Mutational analysis of a minibinder against cytochrome b-c1 complex subunit 7

The target is cytochrome b-c1 complex subunit 7 from Oomycota.

Target sequence: MVLGQIAKLYQKSVAKQLRQLGLRYDDALVETAEVQRAVHWLNRDQSLARTRRLSRAADLSFKRAYLPEEIQNIQEPFNFYLQDKVAEATELADERNKLTKW

Starting binder sequence: SRIERLKRLVVSIADRILERVPEDRKPIVRRYRSRIVRIVGEIESEGDMERVIRELERLKEEVRDVAPLILLVALDIIVGQMLIIIERRNNQ

Folding the sequences together gives this model.
């Protein structure tokens, strides 16, 4: 399908740009209550690493510079480190919203 | 809804950038934020997304050589999410 091919091109472009800036996709997730809770559940090492990635990316972004290629190659843009925690947080919120069966 | 989540994505990305930029650079980020929010805000249903994608691509080409790089990534993330939504609808 042509539309699926276009979406794949954007996914590839996103992956390349995330590597260039040293970001993971989940670093850019919407700060909903569920995502904020998931971020709060990160262990100390994950939380510090996330903060460092965001600070570095901000600096690179304004300089219009990229990480060295060797460092780009070891990046994990699609390590979805928040996804399970976000799903759990969403399930808990959904259960609270189903307080009655009226 | 997917549309409401998409609109919140735009706001969230811009706000995270603003938290980490020097004060003298915040006005240009706010200007791009306002433009992106306005364009994405035109979405009332999934039927509007193809038109809005074209508008976002025009913005990306306009600012490709001058915008902070994380903003260009944000635009591709937003468009990518819109394409996924359209594709899922079409694959019923």
């Amino acid at each position: 399908m042509v539309l699926g091919q276009i979406a794949k091109l954007y996914q590839k472009s996103v992956a390349k740009q995330l590597r260039q800036l040293g970001l993971r996709y989940d670093d850019a997730l919407v700060e909903t209550a569920e995502v904020q809770r998931a971020v709060h559940w990160l262990n100390r090492d994950q939380s510090l690493a996330r903060t460092r990635r965001l600070s570095r990316a901000a600096d690179l972004s304004f300089k219009r510079a990229y990480l060295p290629e060797e460092i780009q190659n070891i990046q994990e843009p699609f390590n979805f480190y928040l996804q399970d925690k976000v799903a759990e947080a969403t399930e808990l919120a959904d259960e609270r919203n189903k307080l009655t069966k009226w | 809804s997917r549309i409401e989540r998409l609109k919140r994505l735009v706001v969230s990305i811009a706000d995270r950038i603003l938290e980490r930029v020097p004060e003298d650079r915040k006005p240009i980020v706010r200007r791009y934020r306002s433009r992106i929010v306005r364009i994405v805000g035109e979405i009332e249903s999934e039927g509007d997304m193809e038109r809005v994608i074209r508008e976002l691509e025009r913005l990306k080409e306009e600012v490709r050589d001058v915008a902070p790089l994380i903003l260009l990534v944000a635009l591709d993330i937003i468009v990518g999410q819109m394409l996924i939504i359209i594709e899922r609808r079409n694959n019923q």

All structures and binding outcomes below are computational predictions, and none has been measured.

1. The starting binder is mutated from Ala67 to Ser and Leu69 to Ile. Ala67 makes a backbone hydrogen bond to target Arg64, while Leu69, on the binder's fourth helix, contacts target Leu21, Ser61, Arg64 and Tyr66. The pair is computed to be strongly unfavorable. Ser67 keeps the bond, but Ile69 no longer reaches Leu21, and binder Asp65 and Val73 lose backbone bonds to the target. Isoleucine branches close to the backbone and may fit this site poorly.

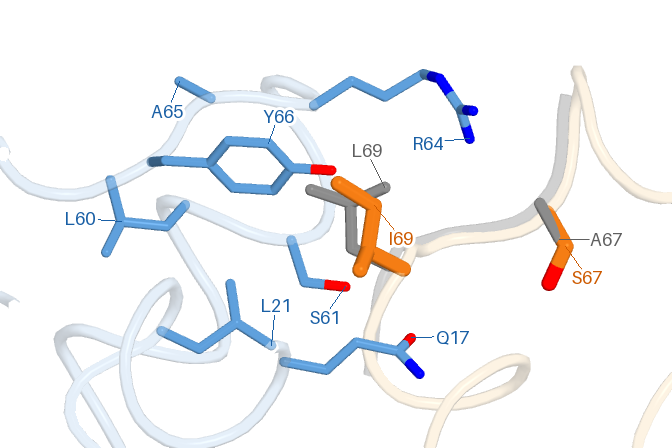
Leu69 to Ile and Ala67 to Ser near target Leu21, Ser61, Arg64 and Tyr66, with old side chains in gray, new ones in orange and target residues in blue. These views use one predicted model apiece and draw its polar contacts as dashes; some don't hold up in repeat predictions, and the text doesn't count them.

2. Again from the starting binder, Ser12 goes to Arg and Asn91 to Ile. Ser12, on the first helix, touches target Val30 and hydrogen-bonds to the backbone of Glu31; Asn91 has no persistent contact. A weaker binder is expected. Arg12 still touches Val30 and Ile91 stays clear of the target, so the loss of serine's hydrogen bond is the likelier cause.

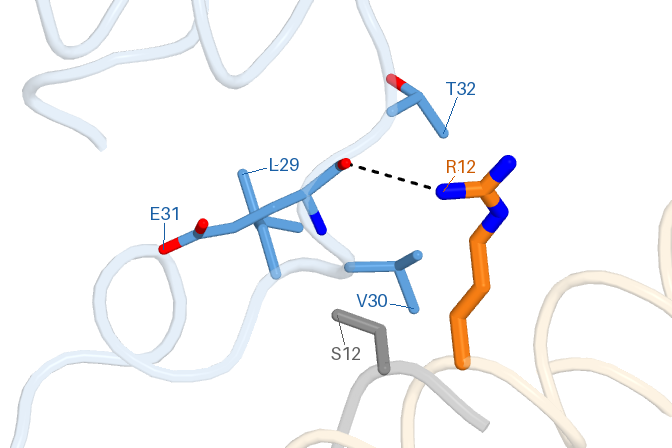
Ser12 to Arg beside target Val30 and Glu31.

3. Arg20, which rests against target Leu54, is mutated to Gln, and Val79, against target Tyr10, to Ile. The design is computed to be favorable and becomes the current lead, carrying both mutations forward. Gln20 touches Ser55 as well as Leu54, and Ile79 stays on Tyr10. Removing a positive charge beside an arginine-rich target helix may help, as may a larger hydrophobe on the tyrosine ring, but the effects cannot be separated.

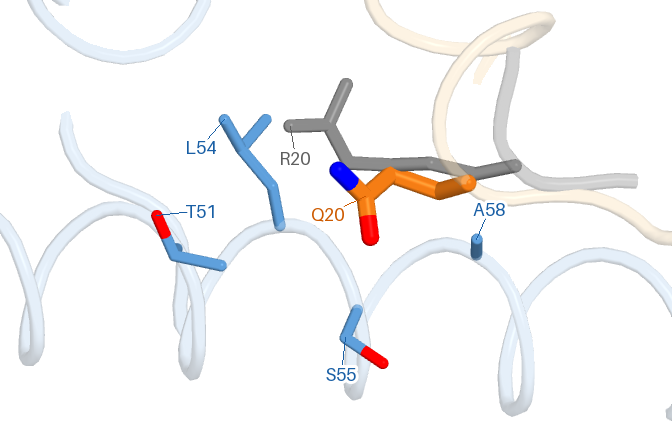
Arg20 to Gln near target Leu54 and Ser55.

4. The next design mutates Leu9 to Asn and Asn90 to Tyr. Leu9 lies against target Val30, whereas Asn90 only grazes target Leu3. This is expected to be a much weaker binder than the current lead. Asn9 remains on Val30 and Tyr90 settles against Leu3, while binder Ile28 loses target Phe62. A polar amide is probably a poor partner for valine, and the added tyrosine contact evidently does not compensate.

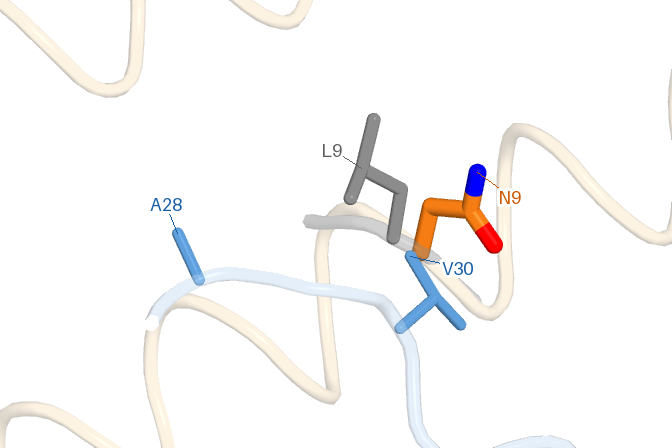
Leu9 to Asn near target Ala28 and Val30.

5. Glu57, which hydrogen-bonds to target Tyr10, is changed to Lys, and Ile70, which sits against target Leu21, Leu23 and Ser61, to Gly. The computed effect is highly unfavorable. Lys57 touches Tyr10 without the hydrogen bond, and Gly70 retains only a backbone bond to Ser61. Glycine probably leaves a hydrophobic gap and loosens the fourth helix, although the charge reversal may also contribute.

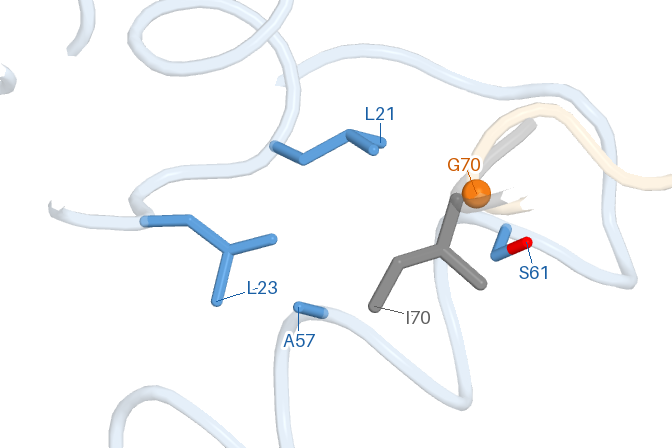
Ile70 to Gly near target Leu21, Leu23 and Ser61.

6. Here Arg16 goes to Lys and Gln20 to Ser. Arg16 forms a salt bridge with target Glu31 and lies near the like charge of target Arg50; Gln20 contacts target Leu54 and Ser55. The result is expected to be a weaker binder. Lys16 touches Leu54 but loses the salt bridge while staying near Arg50, and Ser20 only brushes Leu54 and Ala58. Both side chains may be too short to replace the original contacts.

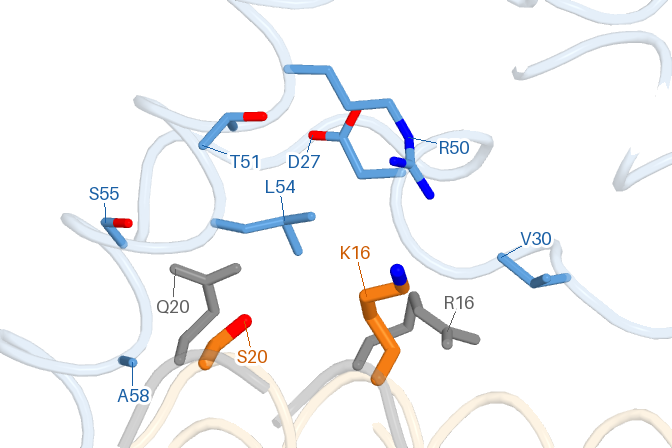
Arg16 to Lys and Gln20 to Ser near target Arg50, Leu54, Ser55 and Ala58.

7. Gly80, in marginal contact with target Tyr10, is mutated to Tyr, and Ile86, against target Leu3, to Leu. The design is expected to be a stronger binder and, with both mutations, becomes the current lead. Tyr80 lies across target Ala7, Tyr10 and Gln11, while Leu86 draws back from Leu3. The gain plausibly comes from the aromatic ring covering helix surface that glycine leaves bare, though neither mutation is tested alone.

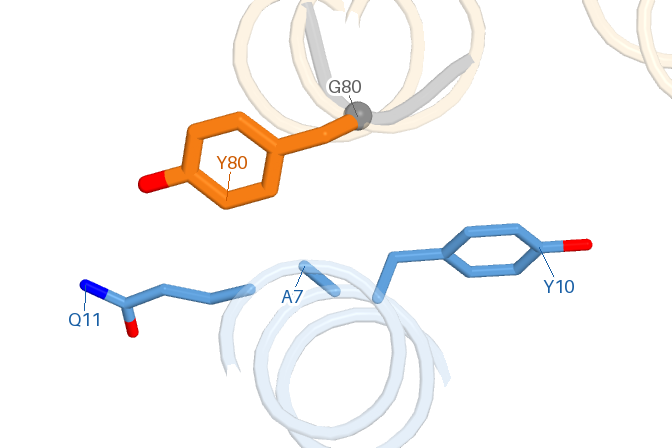
Gly80 to Tyr beside target Ala7, Tyr10 and Gln11.

8. Two mutations fall in the fourth helix, Leu72 to Pro and Glu87 to Ala. Leu72 skims target Gln17, and Glu87 rests on target Leu3. Together they are computed to be strongly unfavorable. Pro72 is similarly peripheral, Ala87 hardly reaches Leu3, and binder Ile70 loses target Leu23. Proline cannot donate a backbone hydrogen bond and may distort the helix that carries much of the interface.

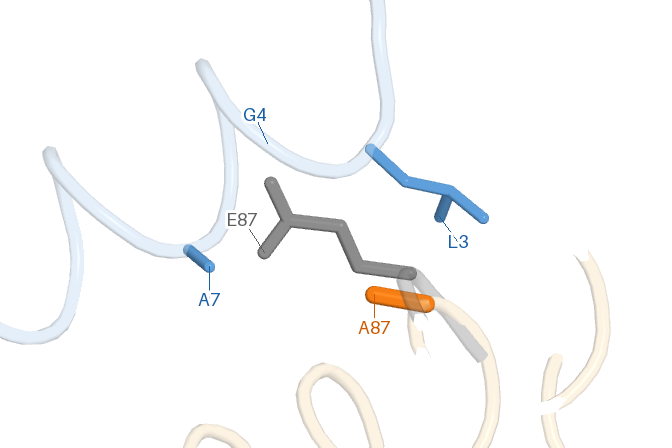
Glu87 to Ala near target Leu3, Gly4 and Ala7.

9. Ser12 is changed to Gly and Ala67 to Val. In the current lead, Ser12 touches target Val30 and hydrogen-bonds to the backbone of Ala28 and Val30, while Ala67 bonds through its backbone to target Arg64. The computed outcome is unfavorable. Val67 preserves its bond, but Gly12 keeps only a faint contact with Val30. As in design 2, losing the serine hydroxyl is a likely cost.

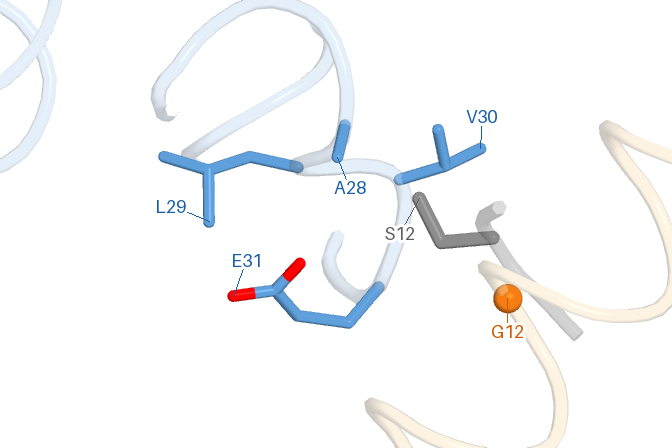
Ser12 to Gly beside target Ala28, Leu29, Val30 and Glu31.

10. Val73, against target Gln17 and Leu18, goes to Leu, and Gln81, hydrogen-bonded to target Tyr25, goes to Glu. The pair is computed to be about neutral, and the current lead is retained. Leu73 keeps the existing contacts and adds target Val14, while Glu81 still bonds to Tyr25. Both sites appear to tolerate conservative changes, unless opposing effects cancel.

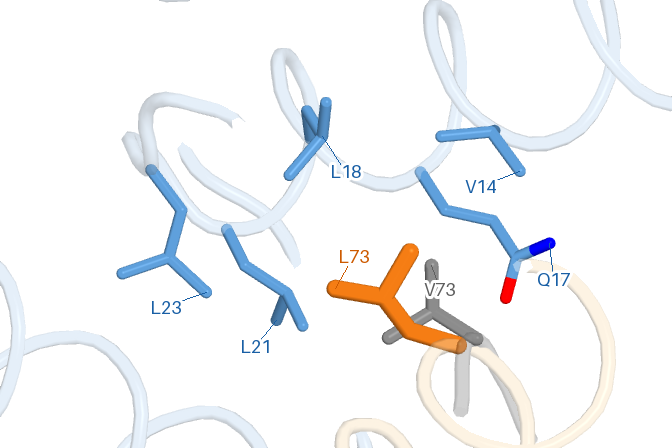
Val73 to Leu near target Val14, Gln17 and Leu18.

11. This design mutates Arg8 to Met and Ile79 to Met. Arg8 hydrogen-bonds to the backbone of target Glu31, and Ile79 contacts target Tyr10. It is expected to be a weaker binder. Met8 trades the bond for contact with target Val30, and Met79 remains on Tyr10. The lost bond or methionine's flexibility may be responsible, but binder Arg16 gains bonds to the backbone of target Asp27 and Leu29, so the contacts give no clear explanation.

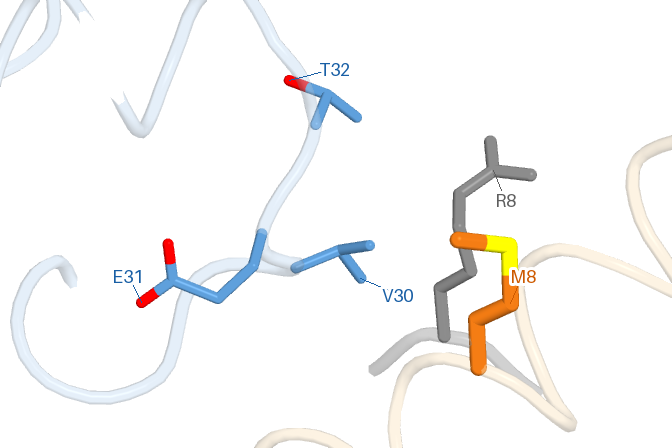
Arg8 to Met near target Val30, Glu31 and Thr32.

12. Two loop residues are mutated, Val21 to Ala and Ala67 to Glu. Val21 touches target Phe62, and Ala67 has its backbone bond to target Arg64. The change is computed to be unfavorable. Both contacts persist, with no salt bridge from Glu67, but binder Gln20 shifts from target Leu54 and Ser55 to Ala58, and Ile70 loses target Leu23. A smaller side chain on Phe62 may let the binder settle differently.

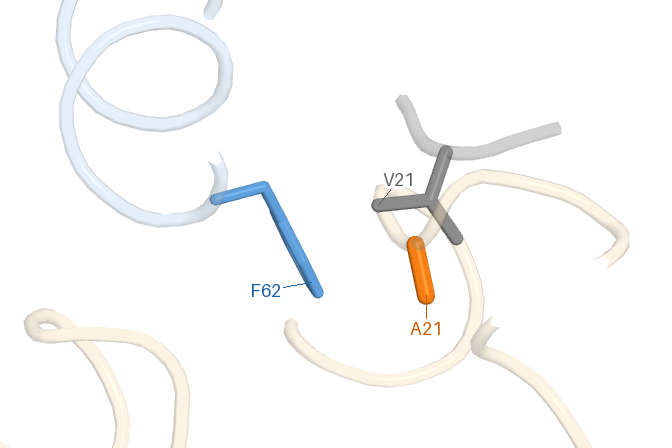
Val21 to Ala beside target Phe62, with the old binder superimposed on the new pose.

13. Asp76 is mutated to Phe and Tyr80 to Arg. Asp76 touches target Tyr10 and hydrogen-bonds to Ser13 and Gln17; Tyr80 covers target Ala7, Tyr10 and Gln11. A far weaker binder is expected. Phe76 meets the same residues without hydrogen bonding, Arg80 loses Ala7, and binder Leu69 and Val73 lose target Leu21 and Leu18, respectively. The design probably suffers from giving up both a polar anchor and a flat aromatic contact.

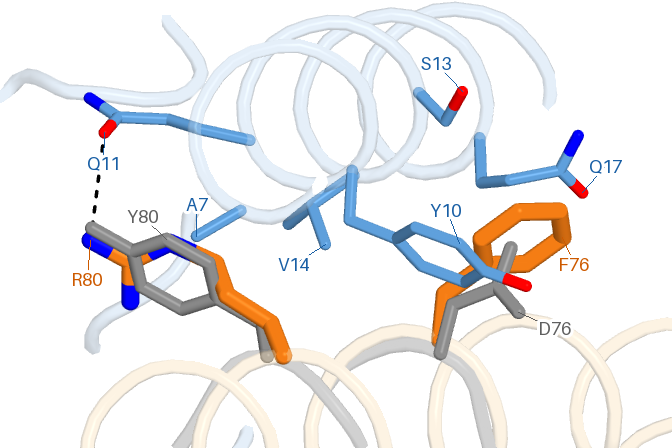
Asp76 to Phe and Tyr80 to Arg along target Ala7, Tyr10, Gln11, Ser13 and Gln17.

14. Val29, on the second helix, goes to Leu, and Pro68, just before the fourth, goes to Glu. Both touch target Phe62, and Pro68 also contacts Ser61. These mutations are computed to be markedly unfavorable. Leu29 loses its hold on the target, while Glu68 stays against Phe62 and hydrogen-bonds to its backbone and to Ser61. Binder Arg16 and Gln20 both leave target Leu54. The new bonds apparently cannot replace the nonpolar enclosure of Phe62 or the rigidity of proline.

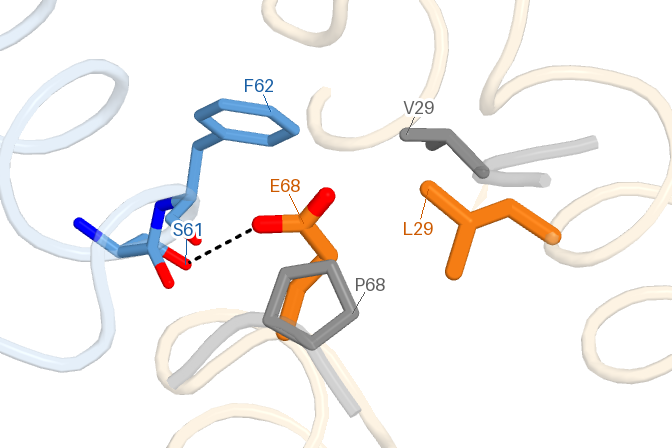
Pro68 to Glu and Val29 to Leu around target Ser61 and Phe62.

15. Ser12, bonded to the backbone of target Ala28 and Val30, is changed to Val, and Leu86, at the edge of target Leu3, to Met. The design is expected to be a weaker binder. Val12 contacts Val30 and Glu31 without hydrogen bonding, and Met86 makes fuller contact with Leu3. Arg, Gly and Val at position 12 all forfeit bonding to this target loop, which suggests that the hydroxyl matters more than size.

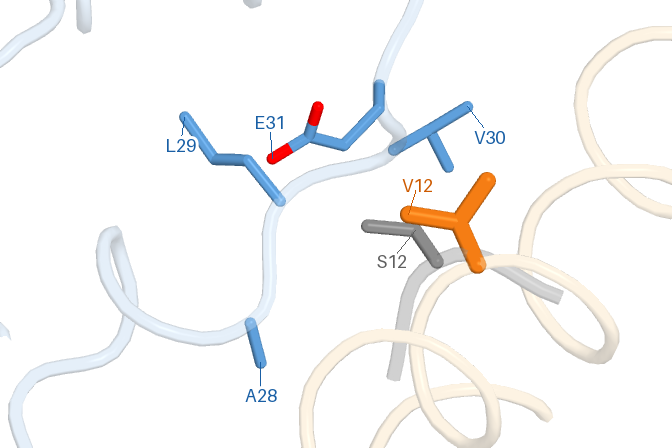
Ser12 to Val beside target Ala28, Val30 and Glu31.

16. The mutations here are Ala67 to Asn and Leu83 to Arg. Ala67 bonds through its backbone to target Arg64, and Leu83 lies against target Ile6, Ala7 and Tyr10. The computed effect is strongly unfavorable. Asn67 hydrogen-bonds to Arg64 and the backbone of Phe62, and Arg83 keeps leucine's neighbors, while binder Leu69 loses target Leu21. Placing a charge on a hydrophobic patch is a likely cost, although the loop mutation may share responsibility.

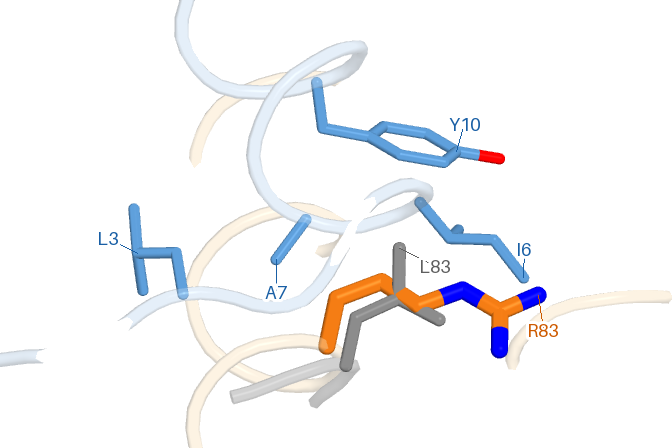
Leu83 to Arg near target Ile6, Ala7 and Tyr10.

17. Asp76, hydrogen-bonded to target Ser13 and Gln17, is mutated to Ile, and Leu86, just reaching target Leu3, to Val. This design is expected to be a much weaker binder. Val86 rests on Leu3, and Ile76 touches Ser13, Val14 and Gln17 but loses Tyr10 and the hydrogen bonds. Together with design 13, this suggests that nonpolar contact cannot substitute for aspartate's polar interactions.

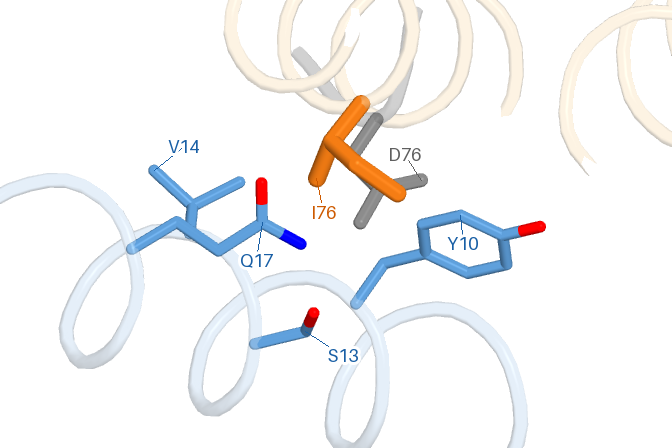
Asp76 to Ile near target Tyr10, Ser13, Val14 and Gln17.

The best overall is design 7, which carries Arg20 to Gln, Val79 to Ile, Gly80 to Tyr and Ile86 to Leu. It is expected to be a much stronger binder than the starting sequence, and its interface is predicted with confidence.

Final binder sequence: SRIERLKRLVVSIADRILEQVPEDRKPIVRRYRSRIVRIVGEIESEGDMERVIRELERLKEEVRDVAPLILLVALDIIIYQMLIILERRNNQ

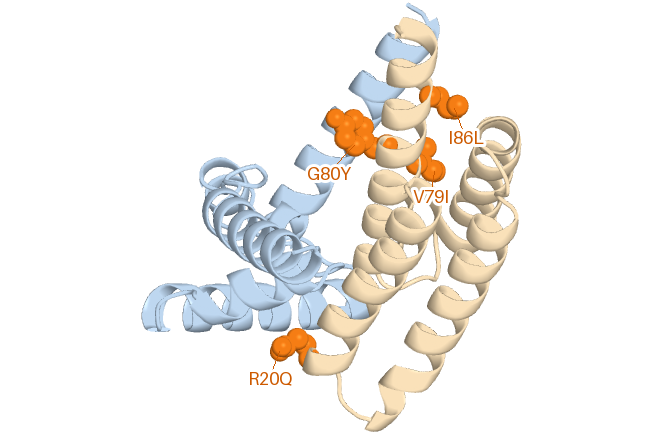
The final complex, with the target in pale blue, the binder in pale orange and side chains that differ from the start as orange spheres.

Because every design pairs two mutations, single-position preferences remain inferences. The predictions favor an intact fourth binder helix laid along the target's first helix. On it, they favor hydrophobic Leu69 and Ile70 against target Leu21, Ile79 and aromatic Tyr80 against target Tyr10, and Leu83 against target Ile6 and Ala7. Among these, position 76 needs hydrogen bonding, here from Asp to target Ser13 and Gln17. Leu73 and Glu81 appear tolerated together.

Elsewhere, the predictions favor binder Val21, Val29 and Pro68 around target Phe62, with Ala kept at 67. On the binder's first helix, they favor nonpolar Leu9, hydrogen bonds from Arg8 and Ser12 to the target backbone between Ala28 and Glu31, and neutral Gln20 on target Leu54 and Ser55. Arg16 is also retained, although the final model lacks its salt bridge.

The predictions argue against introducing glycine or proline into the fourth helix, placing polar or charged groups on hydrophobic patches, and exchanging the hydrogen bonds of Ser12 or Asp76 for bulk. Added contact with target Leu3 does not rescue any design.